# Antibody substitutions against a putative hypoxanthine phosphoribosyltransferase

The target was a putative hypoxanthine phosphoribosyltransferase from Methanosarcinales.

Target sequence: MRQESLVTKYDYDFENDSIFFYGSNKKYRSSIDLDGIILDIGEDDQIMAIEILDASNRFNLAKEDLRNIKYFEARIEVSEENIRLTMKMSVNKRNKLVDKGLDALGLNSINLPISTQGIELNC

Starting antibody Fv, with each chain numbered sequentially: VH: QVQLVQSGAEVKKPGASVKVSCKASGYTFTNNAINWMRQAPGQGLEWMGWIRVAAGYETYADKFQGRVTFTLDTSISTAYMELSRLRSDDTAVYYCARGPGHSPLYLEYWGQGTLVTVSS VL: DVVMTQSPLSLPVTLGQPASISCRSSQSLLSSSGKNYLHWYLQKPGQSPQLLIYLASNRASGVPDRFSGSGSGTDFTLKISRVEAEDVGVYYCMQSVGGRITFGQGTKLEIK

In silico complex, binder last:
């Protein structure tokens, strides 16, 4: 059984320093803001898109590096009260892959079912 | 220079539909969400929803769910708002606006507004 | 939905005097990165709304420095240090937390 990626594209807005991972075929239901990391939630209670604000500062990368994302993954752990997000990203910097990680924690404000979800993008 | 230019004023009868256009220029249309608001005469601003242009999905404020549809024609950098089953209390100026990114944060650039009058 | 409550709804002010408008939200607008997703708009008579203040305290381009925003969490204030005739209009606060937008009722500022 082949599973399709939850997201298929990304866009980096250089002027506003935000990354948007998208391309899921899910229907939107709501968003959760984990302190400037915005998760769009589909009708199936799964993550369908992620926007990361202030991205160069959060990942400690130059803005130019965010134009060269090669890999992204996120693990989303939903408990009764909380959502924990663990992200990994690889960028191509002068023909060398540089790996970065970022964690976020917030409230389960829309009462998503307890679950562990993952998304992955290869560029 | 970022610009949002809306279609002209419309007069409609109750029960009809209206489709307002919002043509964007001066930026890459897919980089930003488009928000729709309305303002009845003498009243405050009311958010109707947004569409994430790049991803092509939308959300509506609860009040308008089931009557409003947002669509796009990216080949001409244009967003549309269609409101159906019009009532006299839908008489308002309708605005499109965009902010700085794919998620609505704040609304930097606004269209000039489109007056829709619904009268019997 | 987050409810935004402005006070006062009508604000007559003498030219050259300060003005203050309050905005209160039903939920905190503060992120853990220290940003408040609260914004202020002015709609002058016959015009589209224009952005004055974003993220609680940042002035938009071209906005005079007599306008300032402050506050955090659930309580926010827009101040005009010296009201000028061109400041007449309706002021709106707006929240944008979580991808859904809510406006306050508006405060009509008039010269008395």
């Amino acid at each position: 059984m082949r599973q399709e990626s939850l997201v298929t594209k990304y866009d980096y807005d250089f002027e506003n320093d935000s990354i948007f991972f998208y391309g899921s075929n899910k229907k939107y239901r709501s968003s959760i803001d984990l302190d400037g990391i915005i998760l769009d939630i589909g009708e199936d209670d799964q993550i369908m898109a992620i926007e990361i604000l202030d991205a160069s500062n959060r990942f400690n990368l130059a803005k130019e590096d965010l134009r060269n994302i090669k890999y992204f993954e996120a693990r989303i752990e939903v408990s009764e009260e909380n959502i924990r997000l663990t992200m990994k990203m690889s960028v191509n910097k002068r023909n060398k892959l540089v790996d970065k990680g970022l964690d976020a924690l917030g409230l389960n404000s829309i009462n998503l079912p307890i679950s562990t979800q993952g998304i992955e993008l290869n560029c | 220079q970022v610009q949002l230019v809306q279609s002209g004023a419309e007069v409609k009868k109750p029960g009809a539909s209206v489709k307002v256009s919002c043509k964007a220029s001066g930026y890459t249309f897919t980089n930003n969400a488009i928000n729709w608001m309305r303002q009845a005469p003498g009243q405050g601003l009311e958010w109707m929803g947004w569409i994430r242009v790049a991803a092509g999905y939308e959300t509506y404020a609860d009040k308008f769910q089931g009557r409003v549809t947002f669509t796009l024609d990216t080949s001409i950098s244009t967003a549309y708002m269609e409101l159906s089953r019009l009532r006299s209390d839908d008489t308002a100026v309708y605005y499109c606006a965009r902010g700085p990114g794919h998620s609505p944060l704040y609304l930097e650039y606004w269209g000039q507004g489109t007056l829709v009058t619904v009268s019997s | 939905d987050v409810v935004m409550t402005q006070s006062p709804l009508s604000l007559p002010v003498t030219l050259g005097q300060p003005a203050s408008i309050s905005c209160r939200s039903s939920q905190s607008l503060l992120s853990s990165s220290g940003k408040n997703y609260l914004h202020w708009y002015l709609q002058k008579p016959g015009q589209s709304p224009q952005l004055l203040i974003y993220l609680a305290s940042n002035r938009a381009s071209g906005v005079p420095d007599r306008f300032s925003g402050s506050g955090s969490g659930t309580d926010f204030t827009l101040k005009i240090s010296r009201v000028e005739a061109e400041d007449v209009g309706v002021y709106y606060c707006m929240q944008s937390v979580g991808g859904r937008i809510t406006f306050g009722q508006g405060t009509k500022l008039e010269i008395k």

All structures and binding changes were computed predictions, not laboratory measurements.

## Trial 1: heavy N31T, heavy E58T, light S31Y

Heavy N31T, heavy E58T and light S31Y together ranked lower than the start. In CDR-L1, the tyrosine hydrogen-bonded to target D33 and lay against target D33, D35 and G36, where serine had only grazed D35. Both heavy positions stayed marginal. However, heavy W50 and T59 lost their packing against target Y28, which may have outweighed the new contacts.

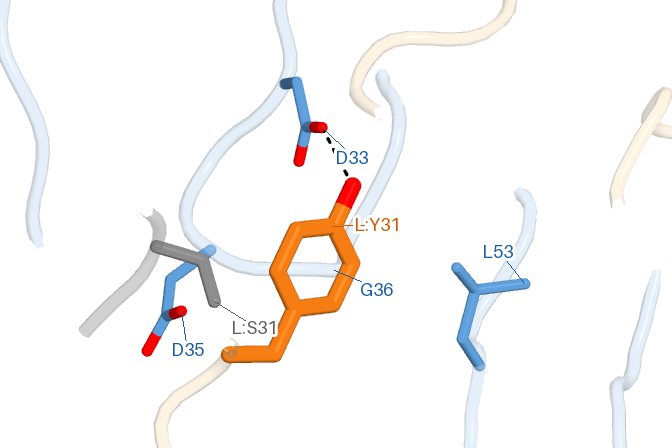
Light S31Y is shown with the old side chain gray, the new one orange, and target D33, D35, G36 and L53 blue. The close-ups each come from a single predicted structure, whose polar contacts are dashed; the description keeps to bonds found in a majority of the models.

## Trial 2: heavy R52H

Heavy R52H, in CDR-H2, was predicted to impair binding severely. Histidine kept the arginine's contact with target F20 but lost its salt bridge to target D40, and the backbone of heavy S103 lost a hydrogen bond to target E51. Shorter and mostly neutral, histidine probably lacked the reach and charge to pair with the aspartate.

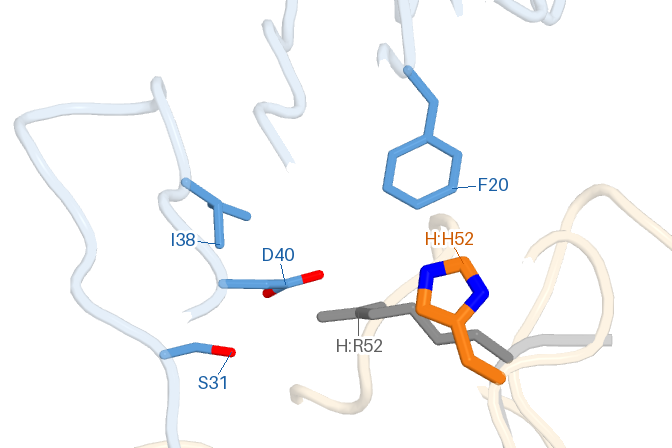
Heavy R52H is shown with target F20, S31, I38 and D40.

## Trial 3: heavy A54V, A55D, T59W

With heavy A54V, A55D and T59W, all in CDR-H2, the design ranked far lower. Both alanines had rested against target Y22, heavy A55 also against target F20, and heavy T59 against target Y28. The variant could not be placed reliably on the target, so its contacts were unknown. Added bulk or charge may have suited this aromatic surface poorly.

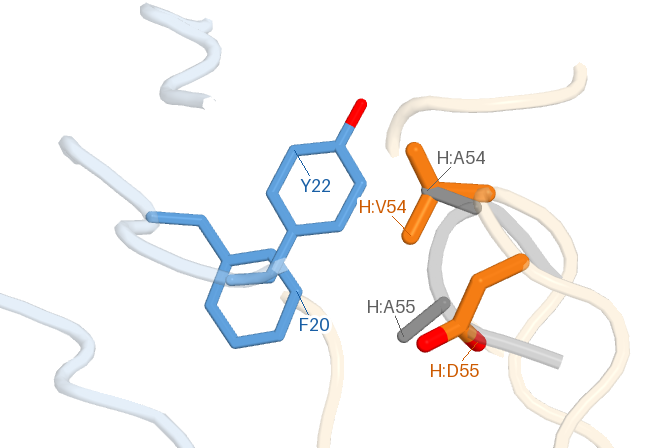
Heavy A54V and A55D appear beside target F20 and Y22.

## Trial 4: light G98Q

Light G98Q, in CDR-L3, was predicted to improve binding and became the running best. Glycine had only brushed target S31 and D33. Glutamine formed a backbone-to-backbone hydrogen bond with target S31 and packed against target I110, perhaps because a less flexible residue steadied the loop beside the target strand. Elsewhere, heavy N31 gained packing and a hydrogen bond with target D13, and heavy A54 reached target F20.

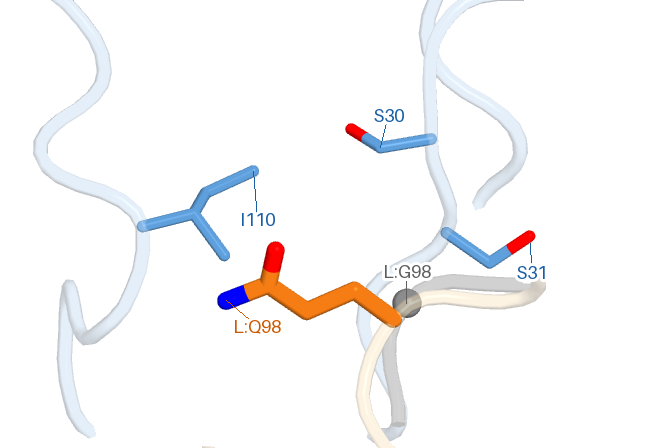
Light G98Q is shown with target S30, S31 and I110, the old binder overlaid on the new pose.

## Trial 5: heavy H102D, heavy L105I, light R100Y

Combining heavy H102D, heavy L105I and light R100Y was expected to hurt. In CDR-H3, aspartate lost the histidine's side-chain hydrogen bonds to target D11 and E51 and brought a negative charge near the latter. Isoleucine touched target I38 as leucine had, while the tyrosine gained contacts with target R29 and S30. Charge repulsion was a plausible cause, though it was not tested separately.

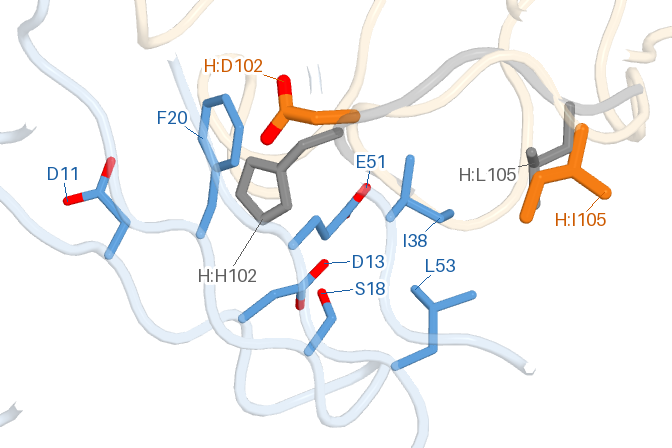
Heavy H102D and L105I are drawn with target residues including D11, F20, I38 and E51.

## Trial 6: heavy H102F, light Q98H

Heavy H102F with light Q98H ranked higher, and both were carried forward. Phenylalanine gave up the histidine's side-chain hydrogen bonds but packed broadly across target D11, D13, S18, F20 and E51, keeping the backbone bond to E51. Light H98 retained the glutamine's contacts and added a backbone hydrogen bond to target Y28. Light S31 and S33 also engaged target D33, although heavy N31 lost its bond to target D13. Either substitution could have supplied the gain.

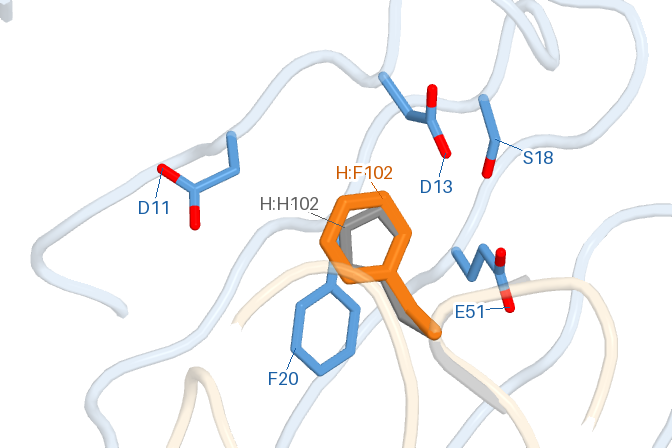
Heavy H102F appears among target D11, D13, S18, F20 and E51.

## Trial 7: light S31Q

Light S31Q left predicted binding about the same and was not kept. Glutamine lay against target D33 just as serine had. New contacts elsewhere, between heavy L105 and target I38 and between light H98 and target S30, brought no clear benefit.

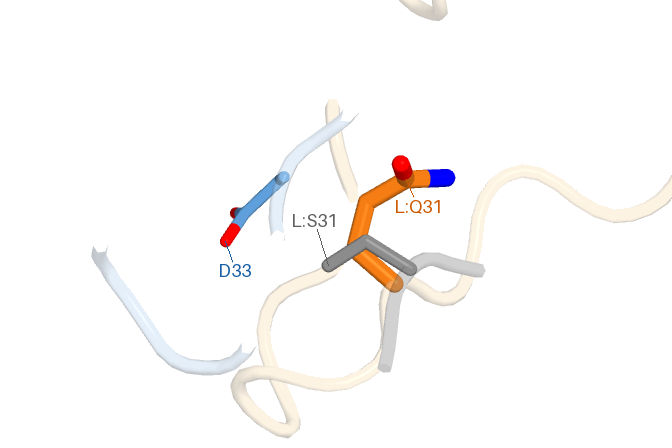
Light S31Q is shown beside target D33.

## Trial 8: heavy N31K

Heavy N31K, in CDR-H1, ranked about level with the running best and was not retained. Lysine preserved the packing against target D13, added a salt bridge to target D11 and hydrogen-bonded to the backbone of target Y12. The cost of ordering and desolvating a flexible, charged side chain may have cancelled these gains.

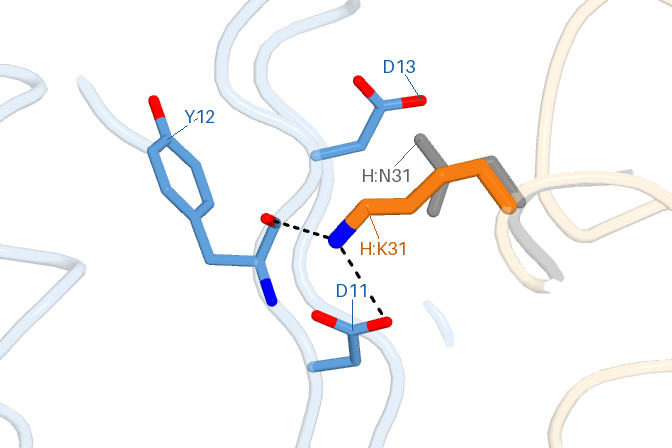
Heavy N31K is drawn with target D11, Y12 and D13.

## Trial 9: heavy R52H, A55V, P100G

Together, heavy R52H, A55V and P100G were expected to hurt greatly. The salt bridge to target D40 vanished again, as did that residue's hydrogen bond with heavy Y57. Valine still met target Y22, but heavy positions 54 and 55 both lost target F20. Glycine gave up the proline's faint contact with target N16. Heavy R52H alone had ranked far lower, so it may have accounted for much of the drop.

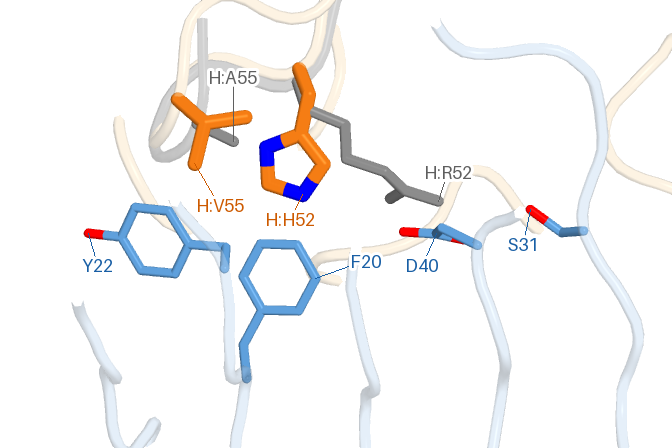
Heavy R52H and A55V appear with target F20, Y22, S31 and D40.

## Trial 10: heavy P100R, light S31K

The pairing of heavy P100R and light S31K ranked far lower. Arginine hydrogen-bonded to target N16, which proline had scarcely reached, and lysine kept the serine's packing against target D33. However, light S32 and S33 lost hydrogen bonds to the target L107 backbone and target D33, respectively. A disturbed CDR-L1, or a CDR-H3 loosened by losing a proline, might explain the drop.

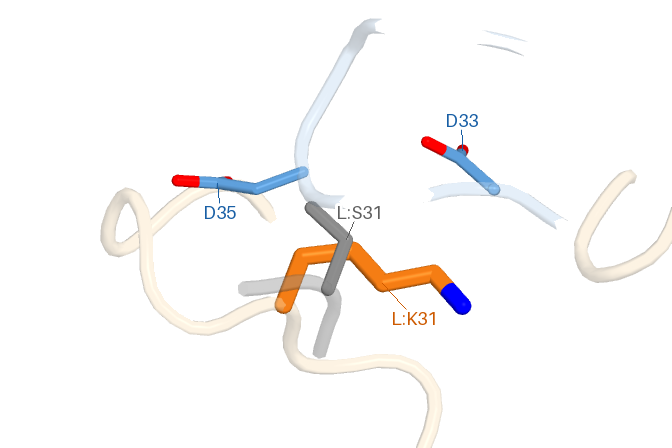
Light S31K is shown with target D33 and D35, the old binder overlaid on the new pose.

## Trial 11: light A56G, H98Q

Light A56G and H98Q were expected neither to help nor to hurt, and the running best stood. Light position 56, in CDR-L2, had no stable target contact with either residue. Glutamine matched the histidine's contacts with target Y28, S31 and I110. This apparent interchangeability suggested that heavy H102F had supplied the gain in trial 6.

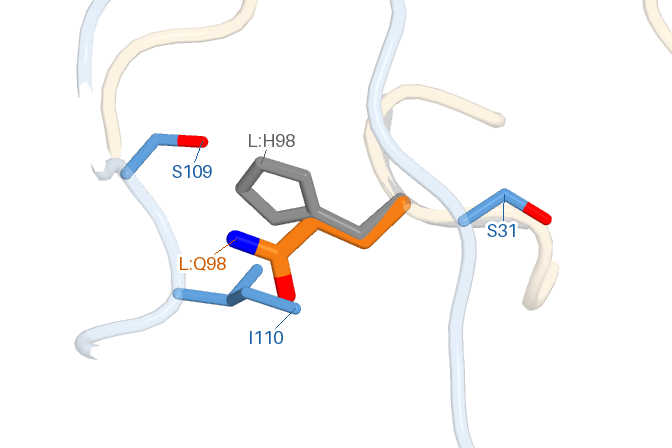
Light H98Q appears with target S31, S109 and I110.

## Trial 12: heavy P104S, light S31Q, light H98Q

Heavy P104S, light S31Q and light H98Q were jointly predicted to improve binding, and all entered the running best. Light Q98 added a backbone hydrogen bond to target S30, while light Q31 stayed against target D33. Heavy N31 regained its bond to target D13 and heavy L105 met target I38, though heavy R52 left target F20.

Neither proline nor serine at heavy 104 held a target contact. Since both light substitutions had appeared in neutral trials, serine may have acted indirectly through the shape of CDR-H3, or the combination may have mattered.

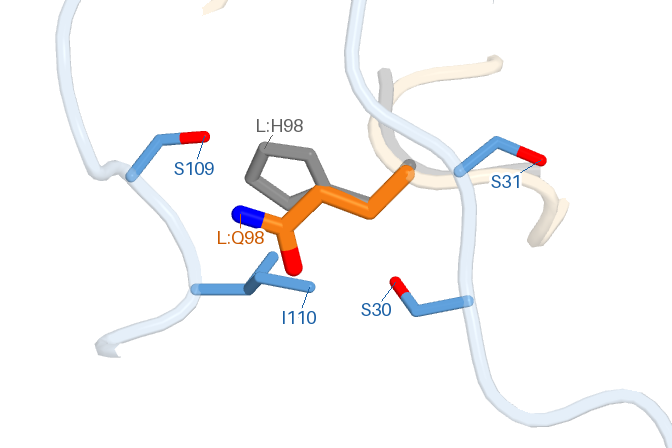
Light H98Q is drawn with target S30, S31, S109 and I110.

## Trial 13: heavy A54Y, Y57I

The variant carrying heavy A54Y and Y57I ranked lower. Isoleucine preserved packing against target Y28 and M48 but had no hydroxyl to bond with target D40. Heavy Y54 kept target Y22, yet it and heavy A55 lost target F20, and heavy N31 lost target D13. The missing hydroxyl, crowding by the new ring, or both could have been responsible.

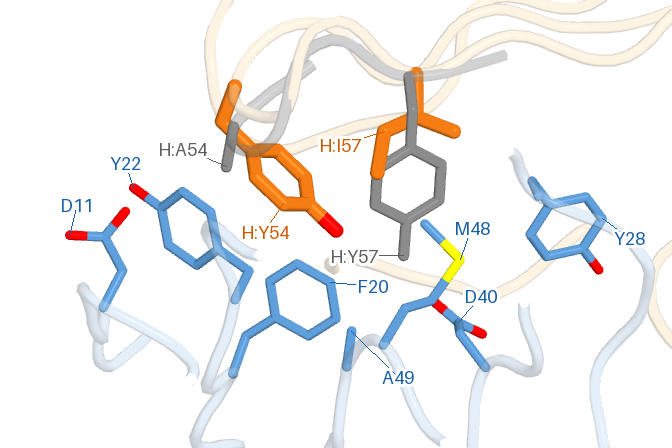
Heavy Y57I and A54Y appear with target residues including F20, Y22, Y28, D40 and M48.

## Trial 14: heavy A55E, light G99D

Heavy A55E with light G99D was predicted to impair binding sharply. The alanine had sat against target F20 and Y22, while the glycine had only skimmed target Y28 and S31. No dependable arrangement of the complex emerged. As in trial 3, an acid at heavy 55 may have been unwelcome against the aromatic rings, but neither trial isolated it.

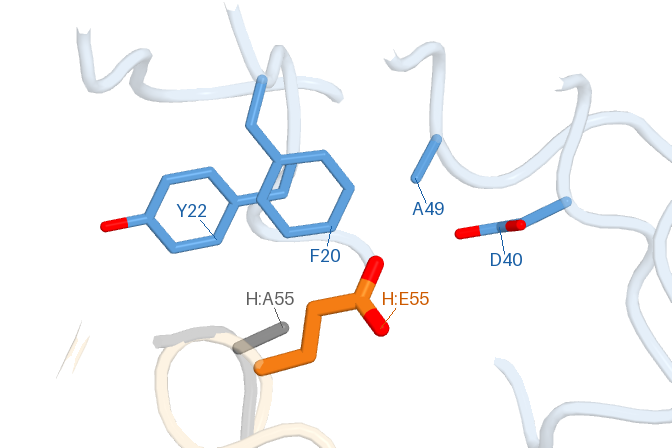
Heavy A55E is shown with target F20, Y22, D40 and A49.

## Trial 15: heavy A33S, S104N, L105E

Heavy A33S, S104N and L105E ranked lower as a set. The first two positions made no lasting target contact before or after. Glutamate lost the leucine's packing against target I38 and lay near the like-charged target D33, a probable penalty. Heavy N31 also lost its hydrogen bond to target D13.

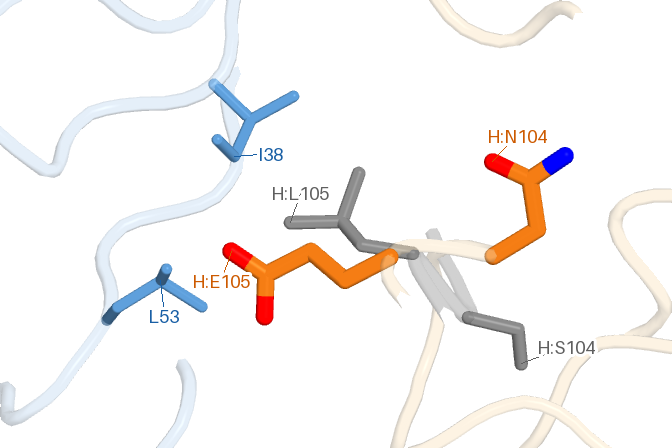
Heavy L105E and S104N are drawn with target I38 and L53.

## The overall best design

The design from trial 12 ranked highest, far above the start, with a confidently predicted interface. It carried heavy H102F and P104S and light S31Q and G98Q.

Final sequence: VH: QVQLVQSGAEVKKPGASVKVSCKASGYTFTNNAINWMRQAPGQGLEWMGWIRVAAGYETYADKFQGRVTFTLDTSISTAYMELSRLRSDDTAVYYCARGPGFSSLYLEYWGQGTLVTVSS VL: DVVMTQSPLSLPVTLGQPASISCRSSQSLLQSSGKNYLHWYLQKPGQSPQLLIYLASNRASGVPDRFSGSGSGTDFTLKISRVEAEDVGVYYCMQSVQGRITFGQGTKLEIK

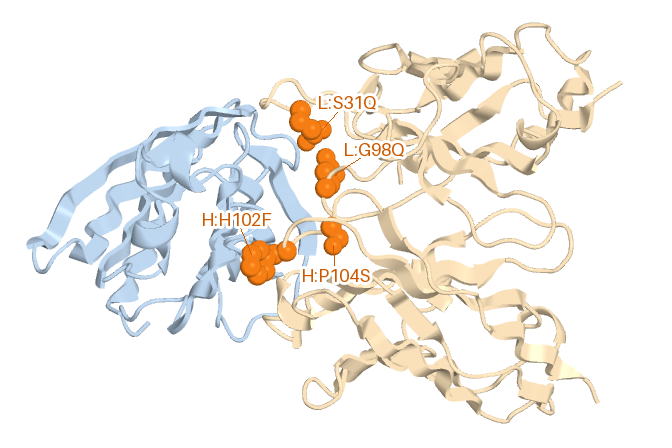
The whole final complex shows the target in pale blue, the binder in pale orange, and side chains that differ from the start as orange spheres.

## What the predictions favored

In CDR-H2, the predictions favored arginine at heavy 52, which paired with target D40, and tyrosine at heavy 57, which bonded to the same acid while packing against target Y28 and M48. Heavy W50 and T59 also covered target Y28. Small alanines at heavy 54 and 55 fitted against target F20 and Y22.

In CDR-H3, they favored phenylalanine at heavy 102 for broad packing and a nonpolar residue at heavy 105 against target I38, with heavy S103 bonding to target E51. Glutamine or histidine at light 98 allowed backbone pairing with target S31, while neutral polar residues at light 31 to 33, with light Y37, met target D33 and D35.

The clearest change to avoid was histidine at heavy 52. Combined substitutions also argued against acids at heavy 55, 102 and 105, and against bulk at heavy 54 and 55. Although the target surface was acidic, simply adding positive charge did not improve predicted binding.